# Side-chain replacements in an antibody Fv designed against chorismate mutase

A glutamine on one helix of the target, chorismate mutase from Enterococcaceae, stood out in the starting complex, where two antibody loops surrounded it with hydrogen bonds. Much of the nearby surface was acidic.

Target sequence: MLSQDRQRIDEIDEQIVSLLEERYDCVSHIAKIKKDNHIPVFDKTREEAVLEKIRQMVSNEDYADSIVETFNQIMMVSKDYQKSK

Starting Fv: VH: QVHLVQSGSELKKPGASVKVSCKASGYTVTLYAIKWVRQAPGQGLEWMGWINTYAGKPAYAQGFTGRFVFSLDTSVDTAFLEISSLKTEDTGIYYCATRFDVFIDGRLARKESKHVWGRGTLVTVSS VL: QSVLTQPPSASGTPGQSVNISCSGSSSNIGNHWVYWYQQLPGTAPKLLIYRNDERPSGVPDRFSGSKSDTSASLAISGLRSEDEADYYCATGDNRPSNRLFGGGTKLTVL

Modelled complex:
């Protein structure tokens, strides 16, 4: 009964993991370019603008706050990862 | 500080067109989606749809996929609603609305988000 | 298609409480957040309640929302003459990027 939804979620999670790895590759490359060019890595105003861009991508408004908060956490964890390198 | 400034009342004949403006004041229009809501005289609110102002991509509610066009001019921070082939039943007040988020300690503070409406533009379609 | 049904009118006396109902279905209220808007005469709507029962900052706590199954309710306690307005419930439905408004309830404070 729940197995179809759980299987679909497992498939979705595999895709999400793959996209997160790809995202980390991009963020790491941008961080290296900024470091090599002495550009500040983090910009709070730009980060908030990115989150509003994410909100506009969401078609089901019920999910909007949760998706924005999820991406905020993705960005925060990614930022912490870059700082630890 | 931030608000939506809508254009003034319009009086039109059936078959004409009208273009209602919604100017973002105090911020850059591409930051937040613009929603459109209609209210016929003595009636309730009716969802028309919205426009993704970053991508310039509209989404229309059922019943508004024909004569209604949402558009954007980012050079003047203004969203537009254009209604073609006007009918008398298009008479009503047309509102634009948006939502501004607030982040506190890196977290979305939903209670602090601003829900902003324009004053509305009355469009009267009469022979 | 989907319809949110509100009583066309409601009334109360100053100091009392009033409830305004909003009836829908599993495809709207049952699966989606409910919002409530106040529209004072001659003005644009103002958000009172979001996510079924949460209030934006600046909305008095005498306004409260609730949801059960396919119905929602707006409660107004400590009724005041300035609460005389039209009240609308709203929700999404299963169609992408779609929203529904109830027909509105005119509240009279006697």

All structures and outcomes here came from computational prediction, and none was measured in a laboratory. Antibody residues are marked HC (heavy chain) or LC (light chain) and numbered sequentially along each chain. Unmarked residues, including that glutamine, Q56, belong to the target. Each variant was made from and compared with the best design so far, called the parent sequence, and its replacements were carried forward only if they improved on it.

## 1. HC 110 and LC 51

Replacing R with F at HC position 110 and R with S at LC position 51 had a negative predicted effect. HC F110 still lay against D65 but could not form the salt bridge to E69, and LC S51 gave up the bridge to D65. Poorer charge pairing was a plausible cause, although neither replacement was tested alone.

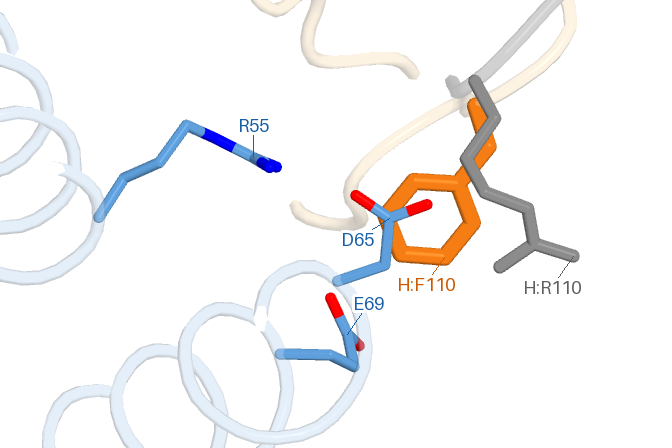
R to F at HC position 110, with the old side chain gray, the new one orange and target residues R55, D65 and E69 blue. Throughout, dashed lines are the polar contacts of just the one model drawn; the text counts only contacts that most of the models share.

## 2. HC 106

For G to H at HC position 106, the predicted effect was strongly negative. The glycine backbone had hydrogen-bonded to N72, and the variant could not be placed reliably on the target. The loop may have needed glycine's small size or flexibility.

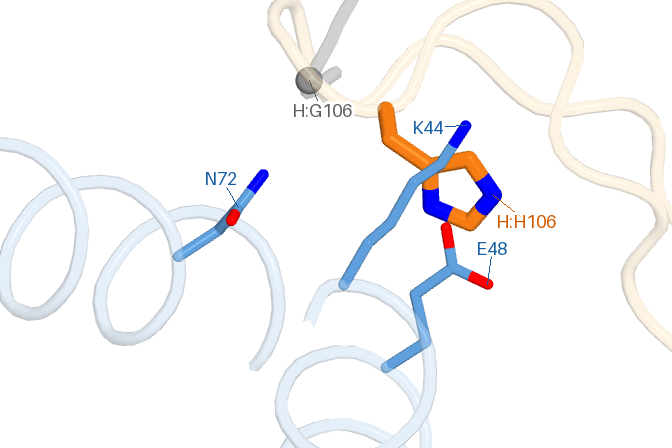
G to H at HC position 106, overlaid on the parent pose near K44, E48 and N72.

## 3. HC 101

D to S at HC position 101 had a positive predicted effect. The aspartate had formed a salt bridge with R55 but also pressed against the like-charged E52. Serine hydrogen-bonded to both and added a backbone hydrogen bond to E52. Its neutral hydroxyl, able to donate and accept, probably suited these opposite charges without the repulsion. Although HC F103 lost its packing on V68 and LC W33 a hydrogen bond to D62, this variant became the parent sequence.

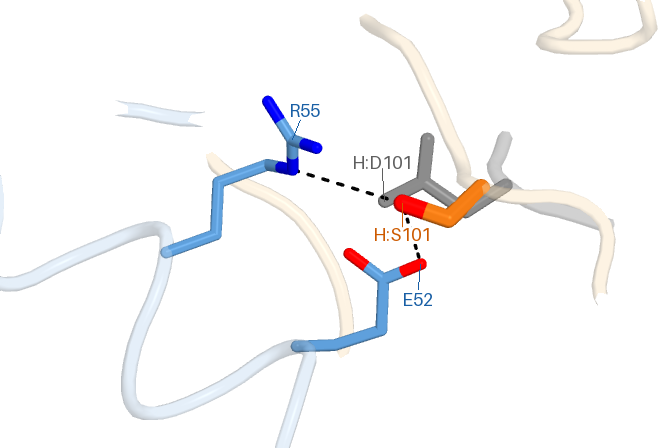
D to S at HC position 101, beside E52 and R55.

## 4. HC 100 and HC 107

This variant combined F to T at HC position 100 with R to K at HC position 107, and the predicted effect was strongly negative. HC F100 had only grazed E52, as HC R107 had N72 and Q73, and neither new residue held a contact. Those small losses hardly explained the result. HC S101 and LC W33 also lost backbone hydrogen bonds, suggesting an indirect disturbance.

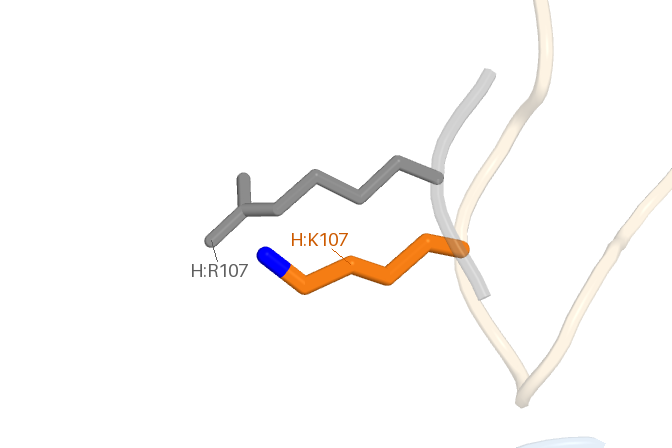
R to K at HC position 107, with the parent overlaid on the new pose and no target residue near enough to draw.

## 5. HC 103

A large negative predicted effect followed from F to N at HC position 103. The ring had rested on E48 and L51, and without it no dependable arrangement of the complex emerged. A small polar amide presumably could not cover this partly hydrophobic patch.

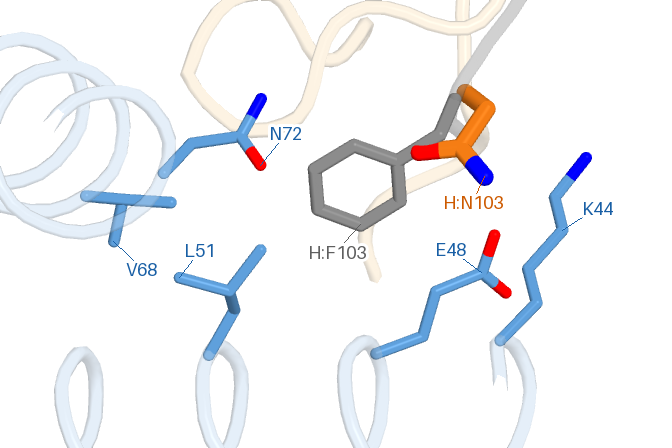
F to N at HC position 103, overlaid on the parent pose near K44, E48, L51, V68 and N72.

## 6. HC 32

The predicted effect of Y to E at HC position 32 was strongly negative. Tyrosine had packed against E52, whereas the variant's placement was uncertain. Loss of the ring, perhaps compounded by a new negative charge beside E52, was the likely cause.

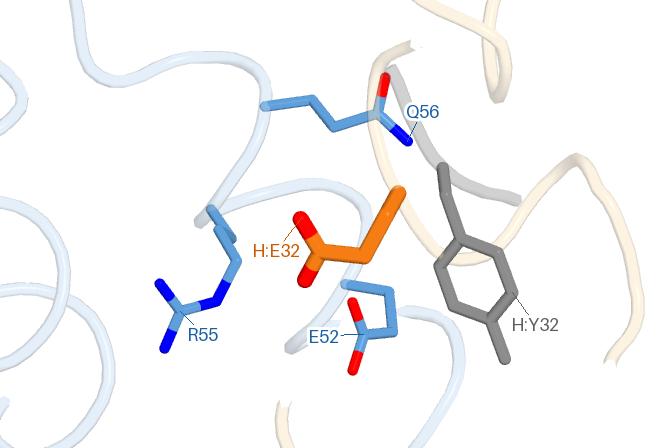
Y to E at HC position 32, with E52, R55 and Q56.

## 7. HC 33 and HC 110

Together, A to L at HC position 33 and R to G at HC position 110 had a strongly negative predicted effect. HC L33 still packed against Q56, while HC G110 lost the arginine's contacts with D65 and E69, and HC R107 took up a bridge to E69. Crowding near Q56 or a looser loop could have contributed, but the two could not be separated.

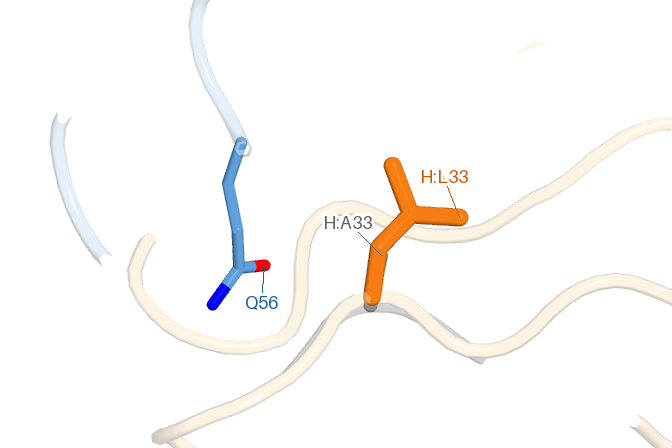
A to L at HC position 33, next to Q56.

## 8. HC 54

With Y to L at HC position 54, the predicted effect was negative. Both side chains packed against K53, so the contacts did not explain the difference. A flat aromatic ring may simply have matched the long lysine side chain better.

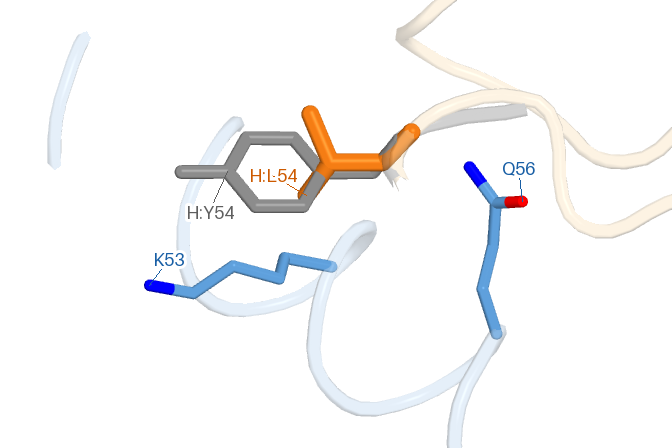
Y to L at HC position 54, with K53 and Q56.

## 9. HC 108 and LC 96

L to F at HC position 108, paired with P to L at LC position 96, had an essentially neutral predicted effect. HC F108 kept the packing on D65, reached R55, and exchanged packing on E69 for a backbone hydrogen bond. LC L96 lost a marginal contact with S59. Gains and losses elsewhere appeared to balance, and the parent sequence was retained.

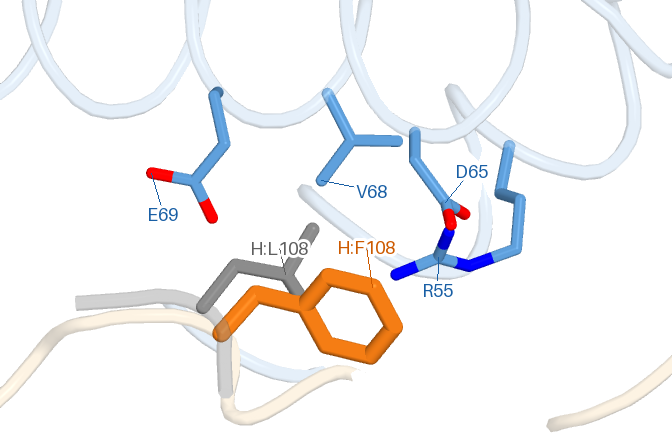
L to F at HC position 108, among R55, D65, V68 and E69.

## 10. LC 32 and LC 33

H to R at LC position 32 and W to Y at LC position 33 jointly gave a positive predicted effect. Where histidine had hydrogen-bonded to D62, arginine formed a salt bridge and also hydrogen-bonded to N60. Tyrosine preserved tryptophan's packing and backbone hydrogen bond with D62. The new charge pair offered a plausible explanation, though its contribution was not isolated. Both replacements entered the parent sequence.

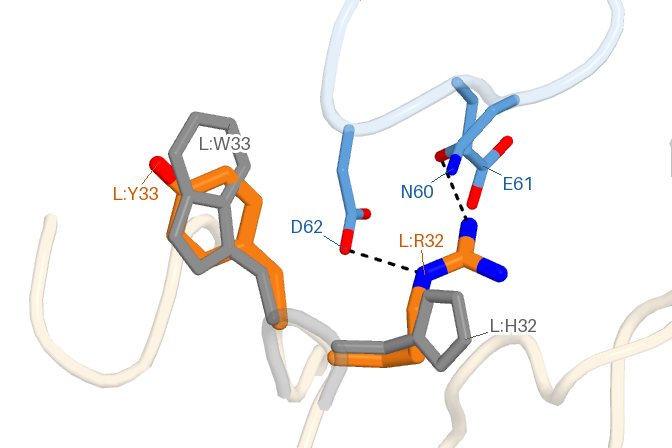
H to R at LC position 32 and W to Y at LC position 33, with N60, E61 and D62.

## 11. HC 100, HC 110 and LC 51

This variant carried F to R at HC position 100, R to A at HC position 110 and R to K at LC position 51. The predicted effect was positive. LC R51 had by then only brushed D65, whereas lysine packed against it and formed a salt bridge. HC R100 remained peripheral to E52, and HC A110 largely withdrew from D65. Elsewhere, HC F103 gained packing on V68 and N72. That packing and the lysine bridge may both have helped, and all three replacements were carried forward.

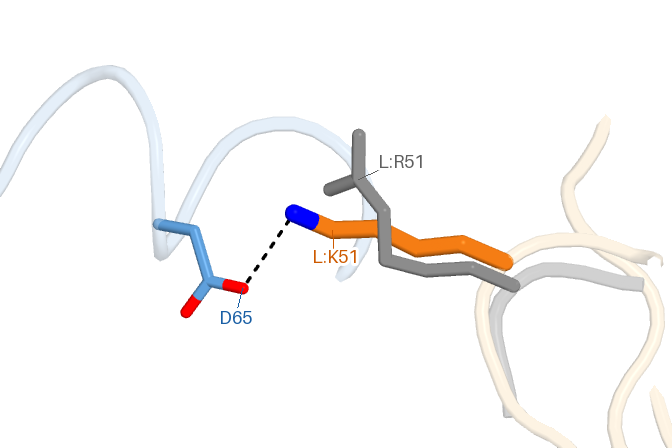
R to K at LC position 51, beside D65.

## 12. HC 32 and HC 107

For Y to S at HC position 32 with R to K at HC position 107, the predicted effect was negative. Serine lost the ring's packing on E52, again suggesting a need for a large side chain there. In this parent sequence HC R107 formed a salt bridge with E69, which the shorter lysine did not maintain despite its equal charge. Either loss could have mattered.

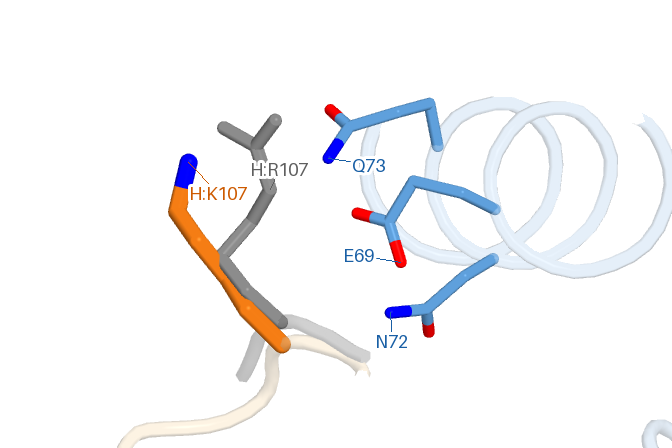
R to K at HC position 107, near E69, N72 and Q73.

## 13. HC 53 and HC 107

Combining T to R at HC position 53 with R to N at HC position 107 produced a large negative predicted effect. The threonine's hydrogen bonds to Q56 disappeared, as did the bridge from HC R107 to E69. The antibody shifted, moving HC Y32 from E52 to K53 and Q56. Arginine may have been too bulky beside Q56, but it was not tested alone.

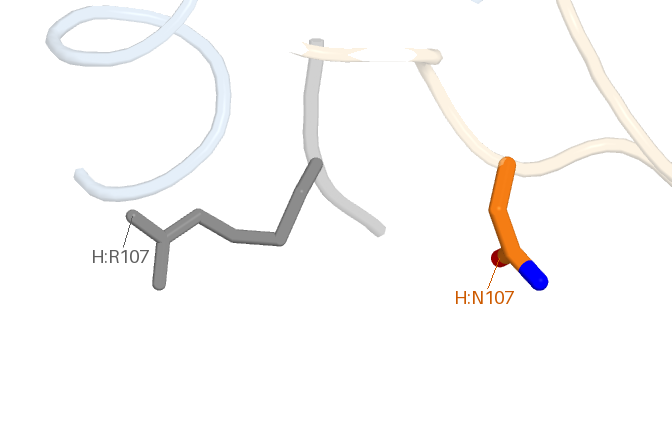
R to N at HC position 107, with the parent superimposed on the new pose and no target residue within drawing range.

## 14. HC 31 and HC 99

The predicted effect of L to K at HC position 31 plus R to P at HC position 99 was strongly negative. HC K31 kept the backbone hydrogen bond to Q56 but leaned on E52 instead of A49. Proline removed a like-charge encounter with R55, along with a salt bridge to D65. The lost bridge, a constrained backbone or the altered packing might each have been responsible.

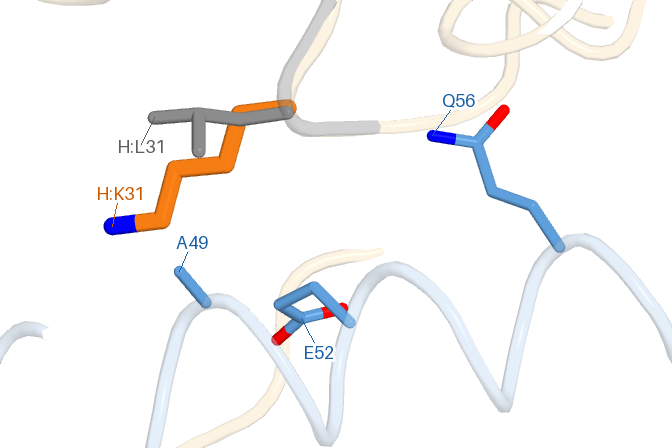
L to K at HC position 31, with A49, E52 and Q56.

## 15. HC 108

L to R at HC position 108 had a negative predicted effect. Leucine had lain across D65 and E69, with a backbone hydrogen bond to E69. Arginine bridged to neither acid and only skimmed E69 and N72, while HC F103 lost its packing on V68 and N72. Given the earlier tolerance of phenylalanine, this position appeared to favor nonpolar packing over complementary charge.

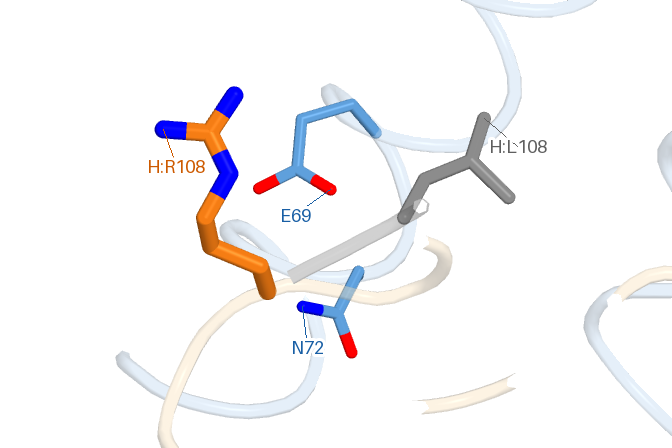
L to R at HC position 108, with the parent overlaid on the new pose near E69 and N72.

## 16. HC 53, HC 101 and LC 32

T to S at HC position 53, S to P at HC position 101 and R to N at LC position 32 together had a strongly negative predicted effect. The parent residues had bonded to Q56, to E52 and R55, and to N60 and D62, respectively. No reliable complex was obtained, so the damage could not be traced to any one replacement.

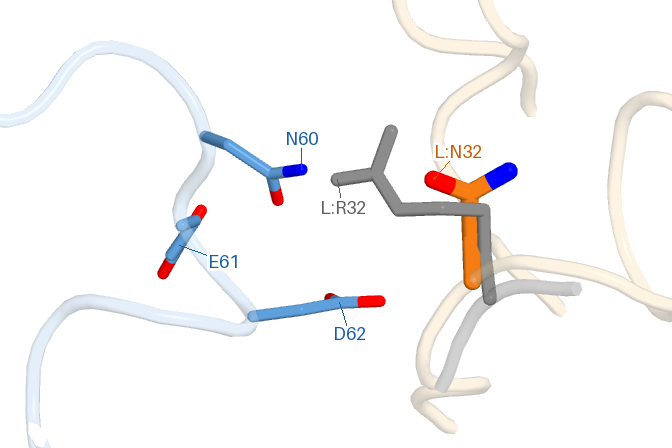
R to N at LC position 32, overlaid on the parent pose near N60, E61 and D62.

## 17. HC 51, HC 101 and LC 51

This variant joined I to G at HC position 51, S to A at HC position 101 and K to Y at LC position 51. Its predicted effect was strongly negative. Alanine kept the backbone hydrogen bond to E52 but lacked serine's side-chain bonds to E52 and R55. Tyrosine traded the D65 salt bridge for a hydrogen bond. HC I51 had scarcely touched Q56, but glycine may have loosened its loop, since neighboring HC N52 lost a hydrogen bond to Q56. The individual contributions remained unresolved.

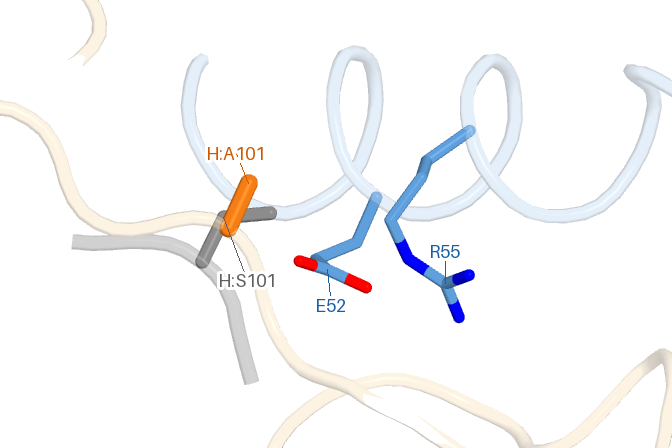
S to A at HC position 101, beside E52 and R55.

## The resulting design

Variant 11 was the best overall, with a confidently modelled interface and a large positive predicted effect relative to the start. It carried S101, R100 and A110 in the HC, and R32, Y33 and K51 in the LC.

Final Fv: VH: QVHLVQSGSELKKPGASVKVSCKASGYTVTLYAIKWVRQAPGQGLEWMGWINTYAGKPAYAQGFTGRFVFSLDTSVDTAFLEISSLKTEDTGIYYCATRRSVFIDGRLAAKESKHVWGRGTLVTVSS VL: QSVLTQPPSASGTPGQSVNISCSGSSSNIGNRYVYWYQQLPGTAPKLLIYKNDERPSGVPDRFSGSKSDTSASLAISGLRSEDEADYYCATGDNRPSNRLFGGGTKLTVL

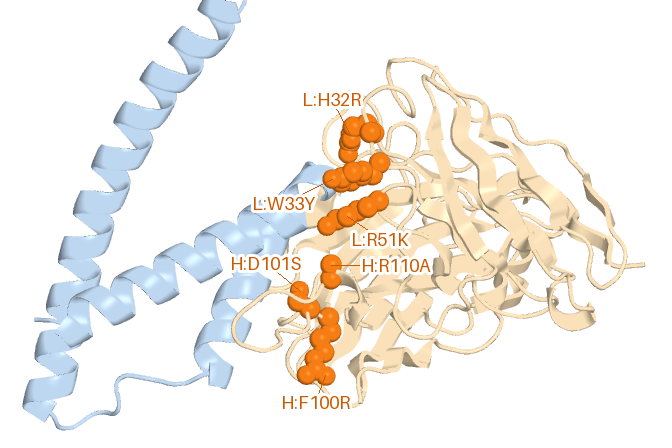
The final complex, with the target pale blue, the antibody pale orange and side chains that differ from the start as orange spheres.

## What the predictions favored

The predictions favored a close fit around Q56, with hydrogen bonds from the HC T30 and HC L31 backbones and from HC N52 and HC T53. They also favored aromatic rings at HC 32 against E52, HC 54 against K53 and HC 103 over L51 and V68, with glycine at HC 106 and a nonpolar side chain at HC 108.

The preferred charge depended on position. Neutral serine at HC 101 suited the adjacent E52 and R55 better than aspartate. Elsewhere, the best design met acids with basic side chains: HC K35 and LC R99 at E61, LC R32 at D62, HC R99 and LC K51 at D65, and HC R107 at E69. None of those pairings was tested in isolation.

Single replacements argued against removing those rings, placing an acid beside E52, enlarging HC 106 or putting arginine at HC 108. Combined replacements argued more tentatively against added bulk at HC 33 and HC 53, and against proline at HC 99 or HC 101.